The target is a bacterial VOC family protein, possibly one domain of it: MTRRVIRLSETALVVRDHDEALAFYVGVLGFELVEDTELPGKRWVRIRAGGAGLVLRKATTEEQLARVGNQTGGSVLLFIETDDFTATHARLVAQGVRFVEAPRHEPFGTVAVCLDLYGNKIDLIEPRGRNSVEDRRE

The starting binder is a nanobody, numbered sequentially along its chain: EVQLVESGGGLVQPGGSLTLSCAASGSKSILNFMAWYRQAPGKKRELVAGINRYGSPYYMDSVKGRFTISRDNAKNSVYLQMNSLRAEDTAVYYCAALKLGENVAFYWGQGTLVTVSS

This is the structural model for those sequences.
């Protein structure tokens, strides 16, 4: 054995109910449902967008319920990249996703914050395809 | 309050076809996502197919190519055309819908039984 490799495979999303969260993340946002397994005393649900994964954790305690929609205390929870902001934004608006700002054109790309079903903030970003070096030439 | 009423379940032979329908009442807005789940005896309820208000479908792998989901936004209705039915498709099929907005809600129908048997 010559080395160990560490990789972050998933992080958790605290949800009120697995099926309503799947309807939003898989059905509306287009995430992939990776696993939905019944285990003793719990349900193991994993979703993915590209290489990044989420485990949907059902809130069962008062403390956990308080975190539904508020995992980061009002900061952005998820950063989601798209290769076509205009088309994706129009599609999500048409599907009823709530955007809390108009699209912004920043040196690093086109962005707008939207909300998941619980009010967690999602930053939708189309990065400039050229890593922003071209934008700094001015 | 949104209510979902399924119809179209029944007994069908293997290789046969069946169309499930679900009508939503009590919503003035187009429901954001409508779906069919199924639950066979002793198994968990699983998402079979879904369709968002834009018309983009989702299918579980085992039904791709055999099942087609569609919706009619004017009626807030969703349909599941099931072709090439197999014994493993036997289950209670439930309509489900997501409504986004000020208060997020997820609704379930009462279910309709589909039996695929000789």

All structures and outcomes here are computed predictions about the interface, not measurements.

Trial 1. Is changing the binder's phenylalanine 106 to tyrosine likely to hurt the interaction?

Result: Yes, predicted binding is far worse than for the starting design, which remains the reference, the best design so far. Phe106, in the CDR3 loop, rests against the target's helical Asp19, Glu20 and Ala23. With tyrosine, no reliable binding pose emerges, suggesting that even one added hydroxyl fits poorly here.

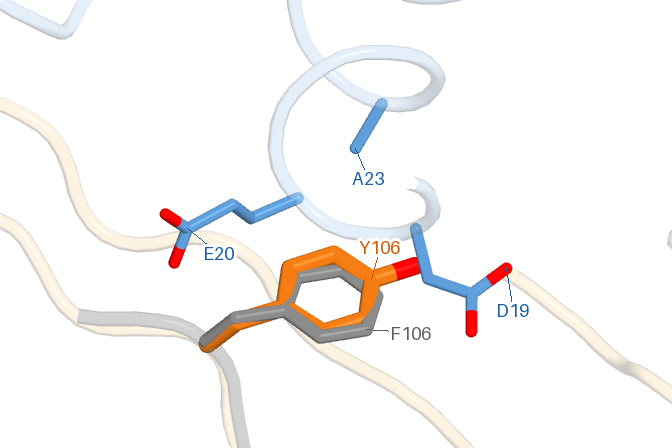
Phenylalanine 106 (gray) to tyrosine (orange), laid onto the reference pose, with target Asp19, Glu20 and Ala23 (blue). Only one of the repeated predictions is pictured each time, with dashes for its possible hydrogen bonds; only those that persist from model to model count as bonds in the text.

Trial 2. What is the verdict on leucine 100 to glycine in CDR3?

Result: Strongly detrimental in the prediction. Leu100 makes nonpolar contact with target Phe24 and Leu117, while the variant cannot be placed with confidence. Glycine removes the side chain and adds flexibility, and either could contribute.

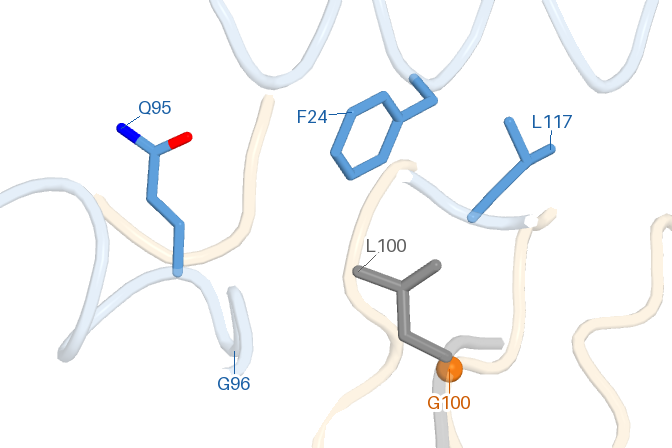
Leucine 100 to glycine on the reference pose, with target Phe24 and Leu117.

Trial 3. Before leucine 100 to serine goes on the order sheet, does it hurt binding?

Result: Yes, predicted binding suffers. The binder adopts a different pose, with Ser100 hydrogen bonding to the backbone of target Gly30 and touching Glu32. These polar contacts apparently do not replace leucine's packing against target Phe24 and Leu117.

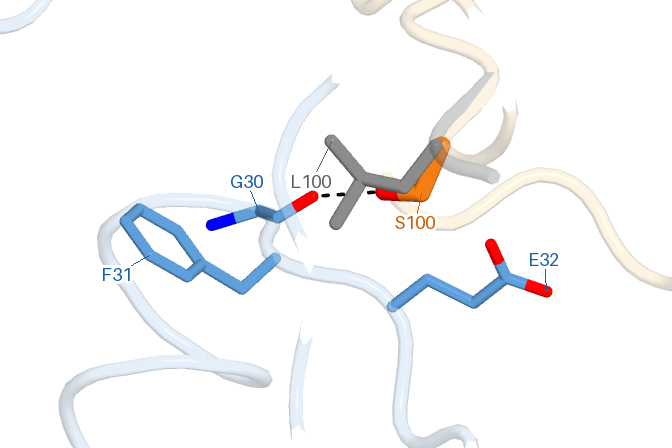
Leucine 100 to serine, with the old binder laid onto the new pose beside target Gly30, Phe31 and Glu32.

Trial 4. Would arginine 53 to tyrosine, in CDR2, weaken the interaction?

Result: No, it is predicted to stay about the same, and the reference stands. Arg53 lies against target Ala94 and Gln95 and hydrogen bonds to the Ala94 backbone. Tyrosine only grazes Gln95, and binder Asn52 loses its bond to the target's Gly27 backbone. The contacts do not explain why these losses cost so little.

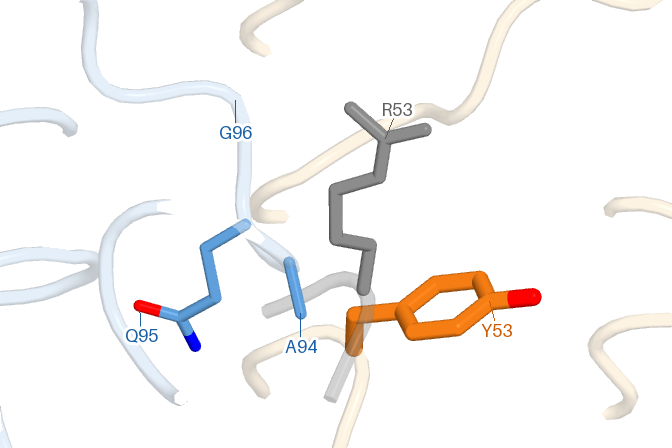
Arginine 53 to tyrosine, with target Ala94, Gln95 and Gly96.

Trial 5. How does asparagine 32 to serine, in CDR1, fare?

Result: Predicted binding improves greatly, and this becomes the reference. Both side chains hydrogen bond to the backbone of target Gln95, but the variant gains a bond between the backbones of binder Gly101 and target Gly96. The shorter serine may let the neighboring loop settle closer.

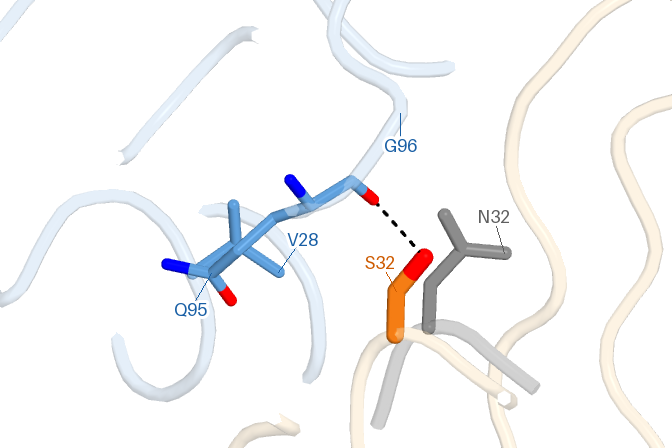
Asparagine 32 to serine, with target Val28, Gln95 and Gly96.

Trial 6. Does leucine 100 to glutamine cost the binder anything?

Result: Yes, modelled binding suffers badly. In the new reference, Leu100 sits against target Phe24, Val28 and Gly96. Glutamine yields no dependable pose, plausibly because its polar amide suits this nonpolar patch poorly.

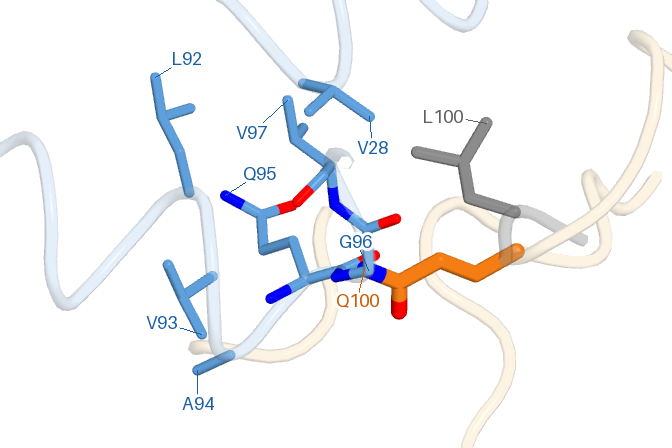
Leucine 100 to glutamine on the reference pose, with target Val28, Gly96 and Val97.

Trial 7. Is glycine 101 to threonine, in CDR3, likely to harm the interaction?

Result: Yes, the prediction is far worse. Gly101 makes the backbone hydrogen bond with target Gly96, whereas threonine keeps no consistent target contact. Its branched side chain may crowd the site or disfavor a loop shape that glycine allows.

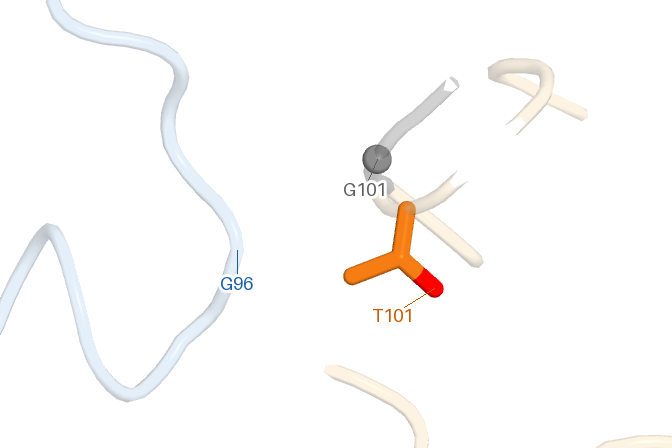
Glycine 101 to threonine, with target Gly96.

Trial 8. What is the verdict on the binder's leucine 100 to asparagine?

Result: Highly detrimental to computed binding. Leucine's fit against target Phe24, Val28 and Gly96 gives way to an uncertain pose. Asparagine is close to leucine in size, so polarity is a likely cause.

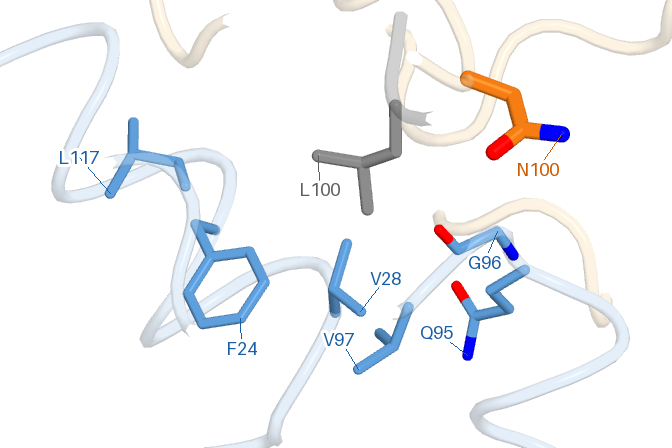
Leucine 100 to asparagine on the reference pose, with target Phe24, Val28 and Gly96.

Trial 9. Before phenylalanine 33 to tryptophan is ordered, does this CDR1 edit hurt binding?

Result: No, it is predicted to help, and it joins Ser32 in the reference. Both rings lie on target Ala23 and Gly27, small helix residues that the broader tryptophan may cover more fully. The gain comes although binder Tyr58 loses contact with target Val26.

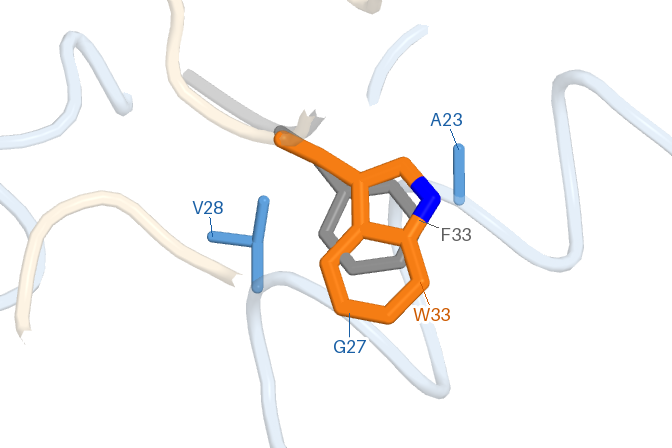
Phenylalanine 33 to tryptophan, with target Ala23, Gly27 and Val28.

Trial 10. Would changing the binder's phenylalanine 106 to arginine weaken the interaction?

Result: Yes, severely, according to the prediction. Target Asp19 and Glu20 might seem to invite a positive charge, yet arginine gives no trustworthy pose. The phenyl ring probably supplies a close fit against their carbon atoms and Ala23 that charge cannot replace.

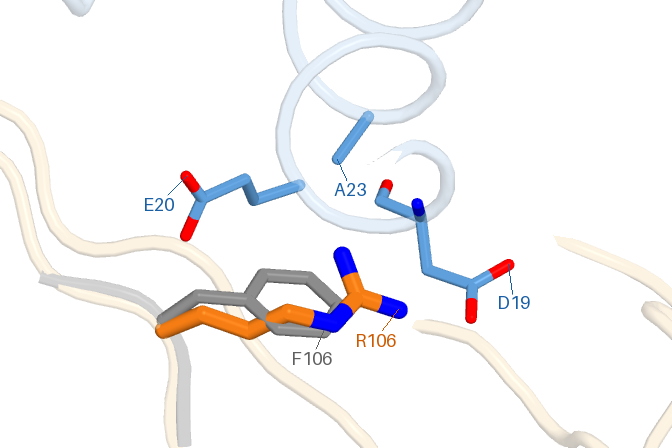
Phenylalanine 106 to arginine on the reference pose, with target Asp19, Glu20 and Ala23.

Trial 11. How does the binder fare with leucine 100 to tryptophan?

Result: Far worse in the prediction, with no convincing placement on the target. Tryptophan is largely nonpolar but may be too bulky for the space leucine occupies among target Phe24, Val28 and Gly96.

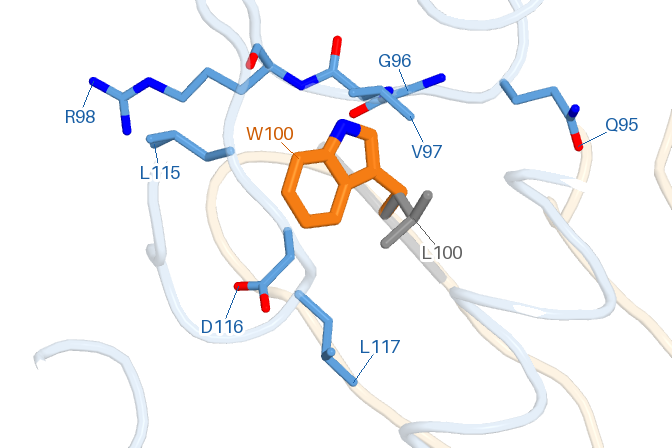
Leucine 100 to tryptophan on the reference pose, with target Gly96, Val97 and Leu117.

Trial 12. Does leucine 98 to valine, in CDR3, come at a cost to binding?

Result: Yes, a large predicted one. Leu98 contacts target Ala23 and Phe24, while the valine variant has no reliable pose. Shorter and branched nearer the backbone, valine may fail to reach that helix.

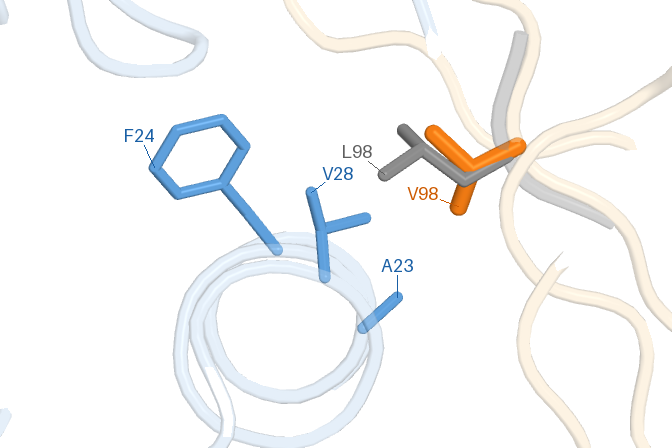
Leucine 98 to valine on the reference pose, with target Ala23, Phe24 and Val28.

Trial 13. Is asparagine 52 to serine, in CDR2, likely to hurt the interaction?

Result: No, predicted binding is about the same, and the reference keeps asparagine. Asn52 hydrogen bonds to the backbone of target Gly27, whereas serine only brushes Gly27 and Gln95. That bond seems to add little overall.

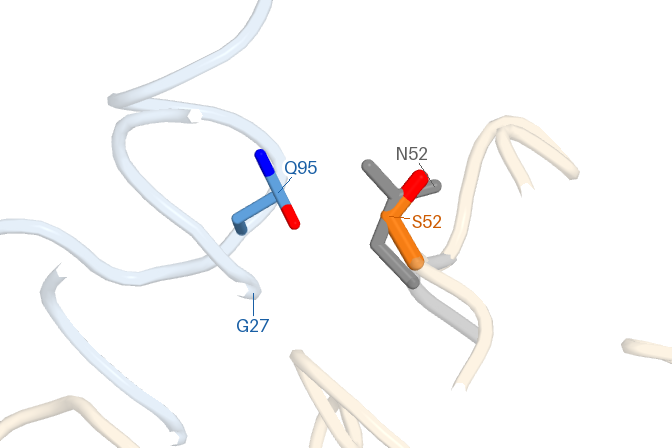
Asparagine 52 to serine, with target Gly27 and Gln95.

Trial 14. What is the verdict on tyrosine 54 to leucine in CDR2?

Result: Beneficial in the prediction, so the edit is carried forward. Both residues lean on target Arg91 and Gln95. Elsewhere, binder Leu100 gains contact with target Val97, while binder Gly101 loses its backbone bond to target Gly96. The smaller leucine may allow an adjustment that improves nonpolar packing.

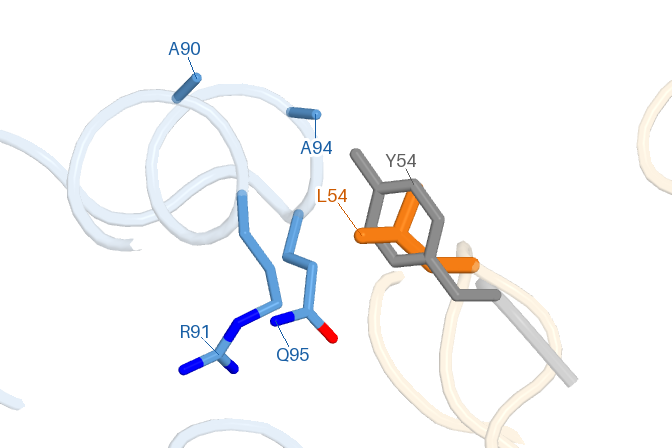
Tyrosine 54 to leucine, with target Arg91, Ala94 and Gln95.

Trial 15. Before phenylalanine 106 to lysine goes on the order sheet, does it hurt the binder?

Result: Yes, expected binding falls sharply. Without the ring against target Asp19, Glu20 and Ala23, the pose is uncertain. Like tyrosine and arginine, lysine adds a polar group where a plain nonpolar ring seems preferred.

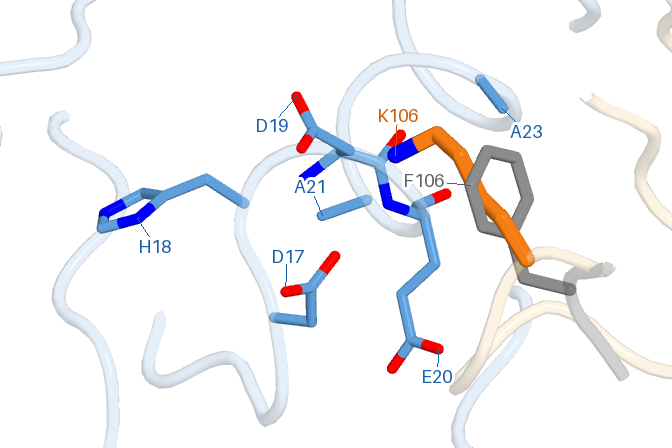
Phenylalanine 106 to lysine on the reference pose, with target Asp19, Glu20 and Ala23.

Trial 16. With Leu54 now in the binder, would leucine 98 to valine harm the interaction?

Result: Yes, the prediction is again far worse, with no dependable pose. The repeat supports the inference that leucine's reach to target Ala23 and Phe24 matters.

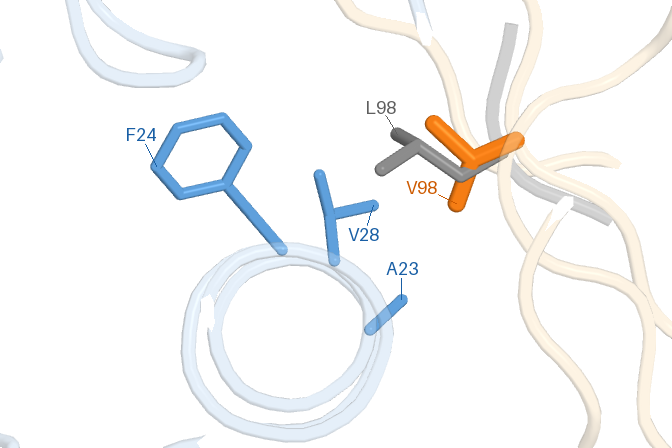
Leucine 98 to valine on the reference pose, with target Ala23, Phe24 and Val28.

Trial 17. How does the binder fare with arginine 53 to glutamine?

Result: Predicted binding is far worse. Arg53 now lies against target Ala94 and Gln95 and hydrogen bonds to both backbones. Glutamine keeps only the Ala94 bond and the Gln95 packing. Those losses may matter in this reference, but tyrosine's earlier neutral result suggests that arginine's importance depends on the surrounding design.

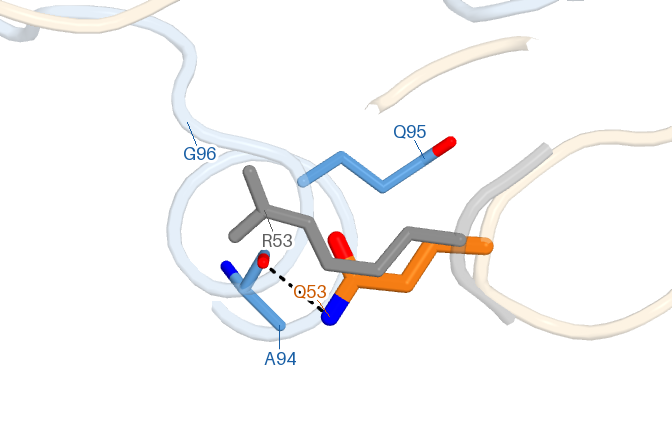
Arginine 53 to glutamine, with target Ala94, Gln95 and Gly96.

Trial 18. Does arginine 53 to histidine set the binder back?

Result: Yes, modelled binding suffers greatly. The pose shifts, and His53 touches target Gly27 instead of bonding to Ala94 and Gln95. Histidine probably cannot reproduce the reach and bonding that arginine has in this reference.

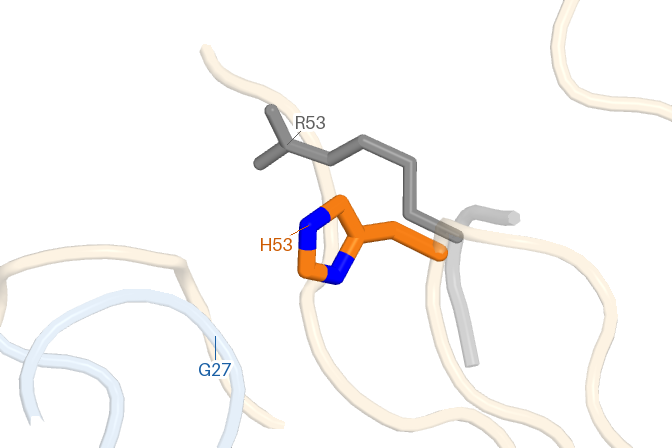
Arginine 53 to histidine, with the old binder laid onto the new pose beside target Gly27.

The best design overall comes from trial 14 and combines asparagine 32 to serine, phenylalanine 33 to tryptophan and tyrosine 54 to leucine. Its interface is confidently modelled, and its predicted binding is far better than the starting design's.

Its sequence is: EVQLVESGGGLVQPGGSLTLSCAASGSKSILSWMAWYRQAPGKKRELVAGINRLGSPYYMDSVKGRFTISRDNAKNSVYLQMNSLRAEDTAVYYCAALKLGENVAFYWGQGTLVTVSS

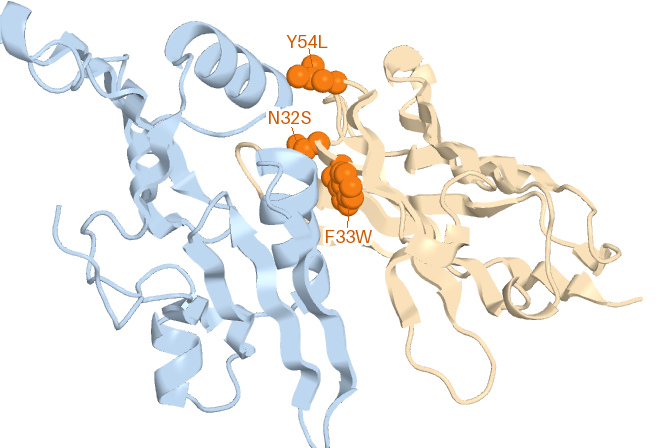
The whole final complex, with the target pale blue, the binder pale orange and the side chains that differ from the start as orange spheres.

Against this target, the predictions favor a closely fitted nonpolar CDR3: Leu98 on target Ala23 and Phe24, Leu100 among target Phe24, Val28, Gly96 and Val97, and Phe106 against target Asp19, Glu20 and Ala23. Around it, they favor a broad tryptophan at binder position 33, a small hydrogen-bonding serine at 32 and leucine over tyrosine at 54. In the final design they also favor Arg53, bonded to the target backbone at Ala94 and Gln95. Binder position 52 appears more forgiving, accepting asparagine or serine.

In the binder, the predictions argue against shortening Leu98, placing tiny, polar or very bulky residues at 100, replacing Gly101 with threonine, or putting glutamine or histidine at 53. They also disfavor a hydroxyl or positive charge at 106, despite the acidic target residues beside it.